# Side-chain substitutions in a minibinder against a DUF2093 protein

The target was a DUF2093 domain-containing protein from Pseudomonadota, and the sequence used may represent a single domain. Its binding site comprised one face of a helix, neighbouring strands and loops, and the C-terminal tail.

Target sequence: MADIQGLAVLHYDTPHFDVVRPGQFVLCAVSGARIDLEDLKYWSAEFQEAYRGPEEATRSFLEHRGAGFR

The binder was a 91-residue miniprotein that met this site with its N-terminal loop and first two helices.

Starting sequence: SPNRKFAFSIVEMVPYLKMTARKLRRFGLSRADAEEAMEGVLTRLFEIAAEIIDRAPPSEAKREIERAFNEGLDDIIREAVREVRRARAAR

Each trial was compared with the baseline, the best design up to that point. All structures were computed rather than measured, and every verdict on binding reflects a model's assessment of the predicted interface.

## Trial 1: Phe6Pro and Val11Glu

For Phe6Pro with Val11Glu, the model expected binding to rise. In the binder's first helix, Val11 had only grazed the target's Glu46 and Arg65. Glutamate formed hydrogen bonds to the target's Ser44 and the backbone of Ala45 and Glu46, which may have outweighed repulsion from Glu46. In the binder's loop, proline gave up most of phenylalanine's contact with target Thr14 and Pro15. Neither substitution could be credited alone, and both entered the baseline.

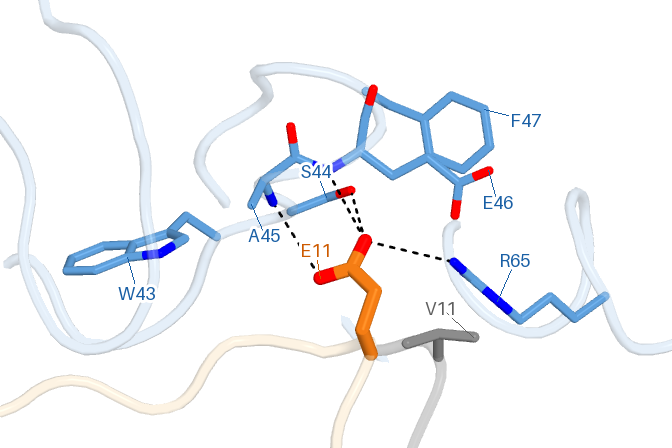
Val11Glu, with the old side chain in gray, the new one in orange, and target residues including Ser44, Ala45 and Glu46 in blue. The close-ups each come from a single predicted structure, whose polar contacts are dashed; the text follows the consensus of the predictions, so the two can differ.

## Trial 2: Pro2Gln

The Pro2Gln variant was compared with the baseline, and its predicted binding was judged about equivalent. Neither residue made a lasting target contact from this end of the binder's loop, which probably explains the indifference. Proline was retained.

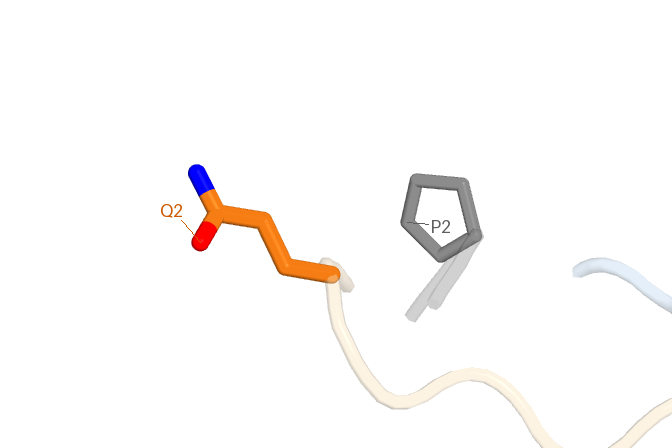
Pro2Gln, with the old binder laid onto the new pose and no target residue near enough to draw.

## Trial 3: Ile10Leu and Glu12Tyr

The variant with Ile10Leu and Glu12Tyr was predicted to bind less strongly. In the binder's first helix, leucine preserved isoleucine's packing against target Tyr51 and Phe61, but lost the Ser44 contact and a backbone hydrogen bond with Trp43. The binder's Glu11 also lost its hydrogen bond to target Ser44. Binder position 12 only brushed target Thr14 in either form. The contacts suggest that isoleucine's shape mattered, although the substitutions were not separated. Both were discarded.

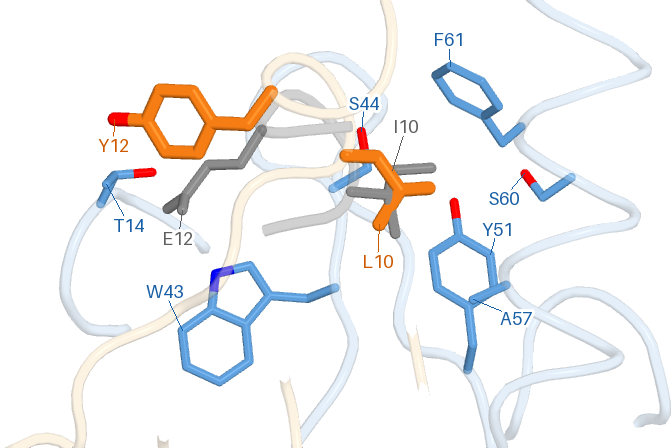
Ile10Leu and Glu12Tyr with target Thr14, Trp43, Ser44, Tyr51 and Phe61.

## Trial 4: Val14Met and Thr43Gln

For Val14Met with Thr43Gln, binding was expected to fall. Methionine in the binder's first helix lay against target Phe61 and Arg65, as valine had. In the second helix, glutamine still touched target Pro54 and Glu55 but lacked threonine's side-chain hydrogen bond to Thr58. That loss was a plausible cause, though the larger methionine could also have contributed. Neither was kept.

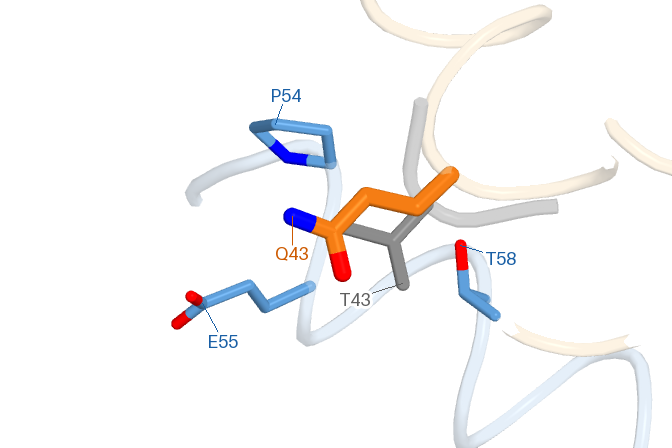
Thr43Gln beside target Pro54, Glu55 and Thr58.

## Trial 5: Phe46Asp

Set against the baseline, Phe46Asp was judged far worse in predicted binding. From the binder's second helix, the phenylalanine ring had covered target Tyr42, Pro54, Ala57 and Thr58. Aspartate retained only Tyr42 from this patch and formed a salt bridge with target Lys41. The pose shifted, and binder Ile10 and Met13 lost contact with target Phe61. An ion pair apparently could not replace broad hydrophobic packing, and phenylalanine stayed.

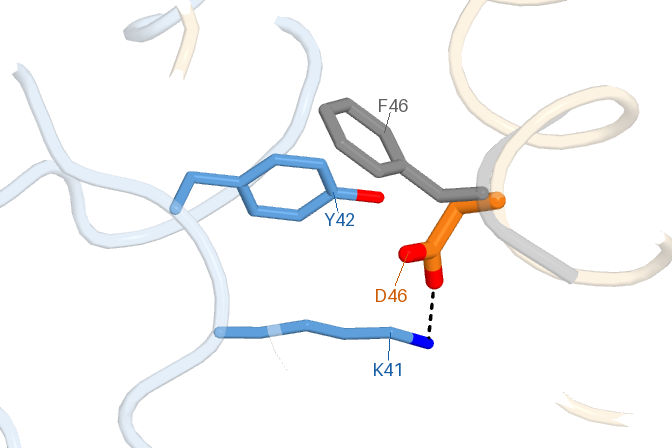
Phe46Asp with target Lys41 and Tyr42, the old binder laid onto the new pose.

## Trial 6: Glu35Ile

The Glu35Ile variant was predicted to bind about as strongly as the baseline. At this position in the binder's second helix, both side chains rested against Phe69 in the target's tail. Glutamate's methylene groups may already have supplied enough nonpolar surface for the ring. The substitution was not adopted.

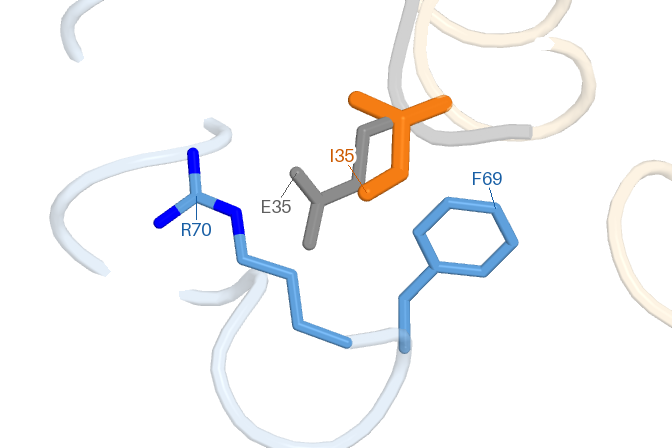
Glu35Ile near target Phe69 and Arg70.

## Trial 7: Glu39Thr

For Glu39Thr, the model expected binding to hold. Glutamate had reached from the binder's second helix to target Thr58 and Leu62, which the shorter threonine scarcely touched. This packing therefore seemed to contribute little, and the baseline was unchanged.

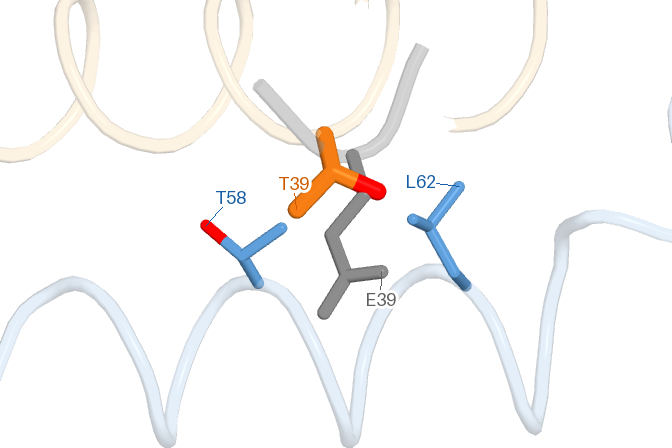
Glu39Thr opposite target Thr58 and Leu62.

## Trial 8: Thr43Asn

When Thr43Asn was assessed against the baseline, its modelled binding was worse. Asparagine maintained the hydrogen bonding to target Thr58, but its packing moved from Pro54 and Glu55 to Glu55 and Thr58. Binder Ala50 also lost contact with target Tyr42. Hydrogen bonding alone thus appeared insufficient without the fit of threonine's branched side chain. Threonine was kept.

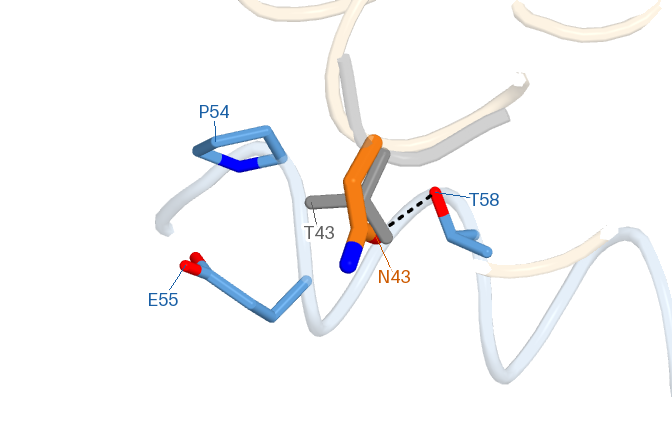
Thr43Asn with target Pro54, Glu55 and Thr58.

## Trial 9: Thr43Gly

The Thr43Gly variant was expected to bind less strongly. Having no side chain, glycine kept only the hydrogen bond from the binder's backbone to target Thr58. Threonine remained in the baseline. Of the residues tried here, it alone combined packing against target Pro54 with a side-chain hydrogen bond to Thr58, a likely reason for its advantage.

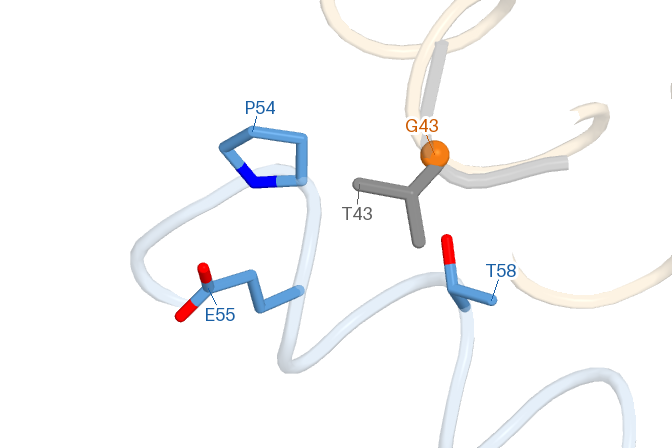
Thr43Gly facing target Pro54, Glu55 and Thr58.

## Trial 10: Leu42Asp

For Leu42Asp, the model expected binding to fall sharply. Leucine, in the binder's second helix, had nestled against target Thr58, Phe61 and Leu62. The variant could not be placed reliably on the target, so its contacts were unknown. Burying a carboxylate against this largely nonpolar surface would presumably strip away its water with little compensation. Leucine was retained.

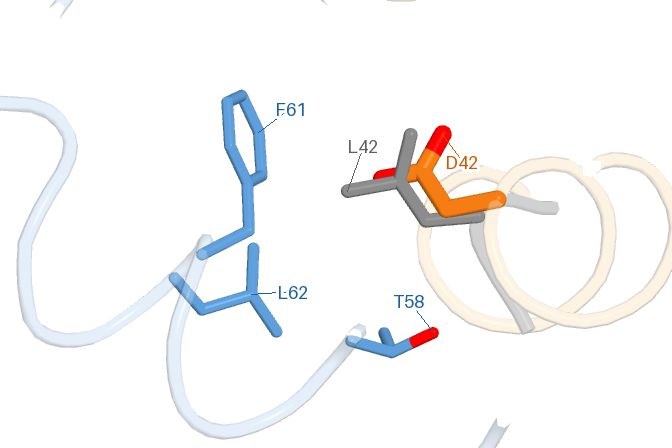
Leu42Asp with target Thr58, Phe61 and Leu62.

## Trial 11: Arg25Phe

The Arg25Phe variant was weighed against the baseline, and its predicted binding was much the same. Arginine in the binder's first helix had made only glancing contact with target Arg70, and phenylalanine found no consistent partner. Little appeared to be at stake, and arginine stayed.

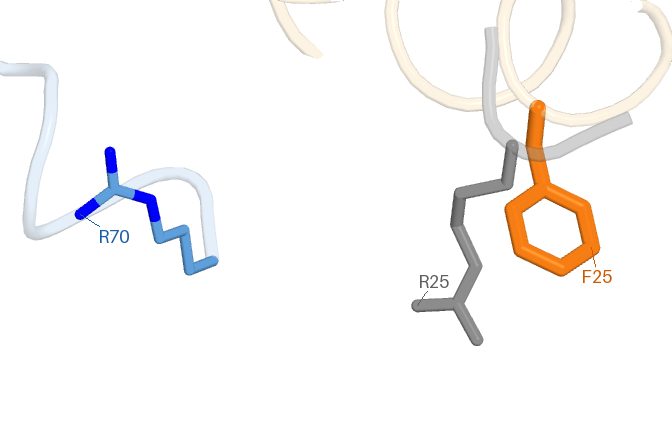
Arg25Phe near target Arg70.

## Trial 12: Phe8Ile

The Phe8Ile variant was predicted to bind about as strongly as the baseline. In the binder's loop, isoleucine kept the backbone hydrogen bond with target Lys41, added backbone bonding with Trp43 and leaned against Tyr42. Meanwhile, binder Ala50 lost its contact with that tyrosine. The added contacts brought no evident benefit, and the substitution was set aside.

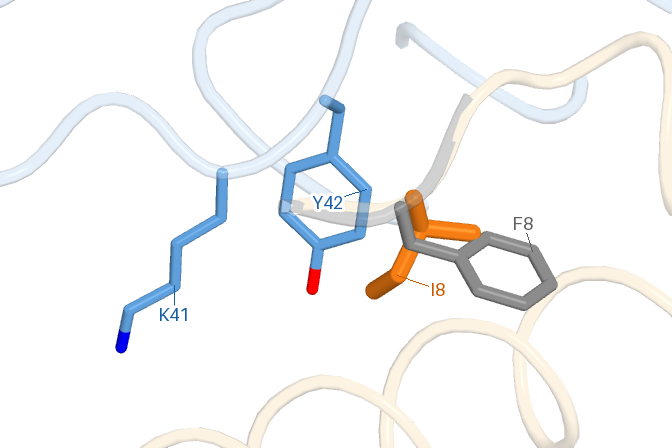
Phe8Ile alongside target Lys41 and Tyr42.

## Trial 13: Leu17Gln

For Leu17Gln, binding was expected to rise. Leucine in the binder's first helix had contacted target Phe61, Arg65 and Phe69. Glutamine packed against target Phe61 and Ala67 and formed hydrogen bonds to the backbone of Gly66 and Ala67. Loops often leave backbone groups unpaired, so an amide may have suited the start of the target's tail better than a hydrocarbon. Leu17Gln joined the baseline.

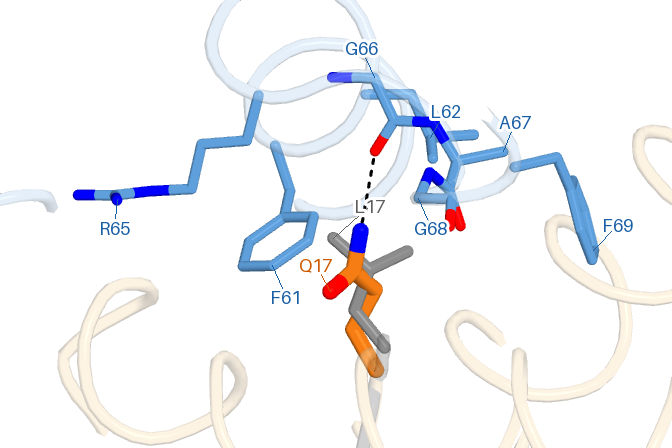
Leu17Gln among target Phe61, Arg65, Gly66, Ala67 and Phe69.

## Trial 14: Ala7Gly

Compared with the new baseline, Ala7Gly was judged better in predicted binding. Glycine kept the backbone hydrogen bond with target Pro15 but gave up alanine's contacts with Lys41 and Trp43. In the same binder loop, Pro6 now settled against target Pro15, while binder Ser9 hydrogen-bonded to target Thr14 and touched Trp43. Glycine's small size and flexibility may have let its neighbours fit more closely. Although binder Gln17 lost its bond to target Gly66, the substitution was carried forward.

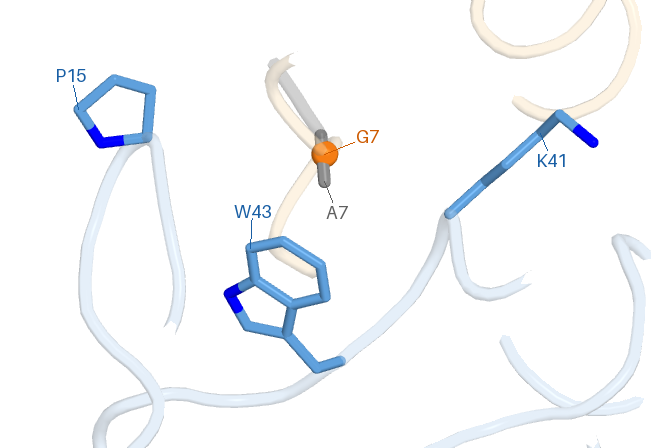
Ala7Gly with target Pro15, Lys41 and Trp43.

## Trial 15: Arg25Lys

The Arg25Lys variant was expected to bind about as strongly as the baseline. By this stage, binder Arg25 formed a hydrogen bond to the backbone of target Gly68. Lysine preserved the charge but made no persistent contact, suggesting that this bond was dispensable. The baseline stood.

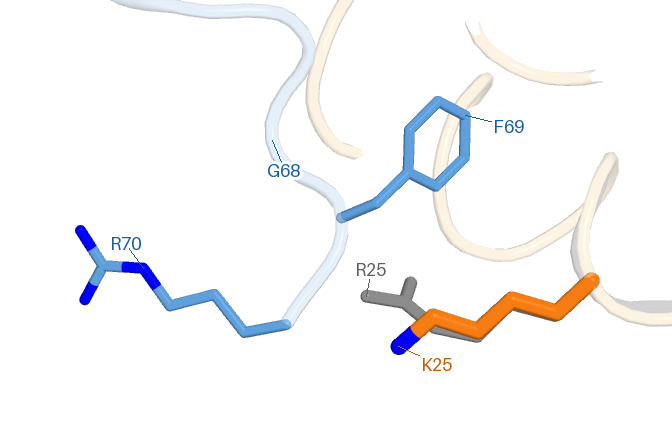
Arg25Lys near target Gly68, Phe69 and Arg70.

## Trial 16: Val14Pro and Ala50Gly

For Val14Pro with Ala50Gly, the model expected binding to hold. Proline in the binder's first helix retained valine's contacts with target Phe61 and Arg65. Glycine in the second exchanged packing against target Lys41 and Tyr42 for a hydrogen bond from its backbone to Tyr42. Both residues tend to destabilize helices, yet no net penalty emerged, and their separate effects remained unknown. Neither was adopted.

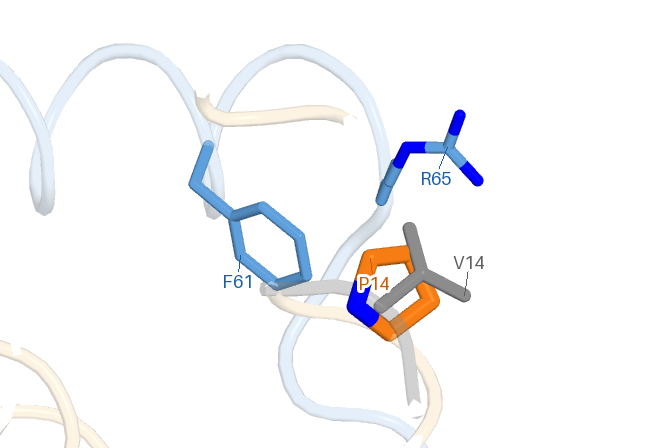
Val14Pro beside target Phe61 and Arg65.

## The final design

The best design was that of trial 14, carrying Phe6Pro, Ala7Gly, Val11Glu and Leu17Gln. Its predicted binding was far better than that of the starting design, and its interface was modelled with confidence.

Final sequence: SPNRKPGFSIEEMVPYQKMTARKLRRFGLSRADAEEAMEGVLTRLFEIAAEIIDRAPPSEAKREIERAFNEGLDDIIREAVREVRRARAAR

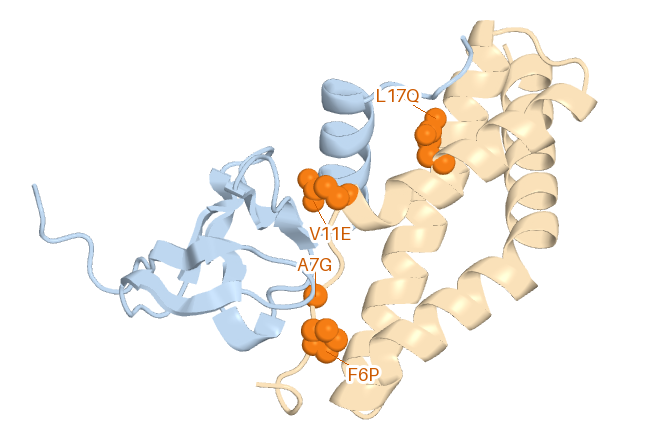
The final complex, with the target in pale blue, the binder in pale orange and the side chains that differ from the start as orange spheres.

## What this target wants from a binder

The predictions favored a hydrophobic centre, with binder Leu42 against target Phe61 and Leu62, and binder Phe46 across target Tyr42, Pro54, Ala57 and Thr58. Beside these, binder position 43 preferred threonine, a compact residue able both to pack and to form a side-chain hydrogen bond. Isoleucine also appeared preferable at binder position 10, against target Tyr51 and Phe61, although that evidence came from a paired substitution.

Around this centre, the model favored polar side chains that reached the backbone of target loops: glutamine at binder position 17 and glutamate at 11, the latter tested only together with Phe6Pro. In the binder's loop, it preferred glycine to alanine at position 7. Binder positions 2, 8, 25, 35 and 39 tolerated the replacements tried without predicted gain.

The predictions argued against trading the binder's Thr43 for a residue that offered only part of its contacts, and most strongly against replacing its hydrophobic Leu42 or Phe46 with a short, charged side chain such as aspartate.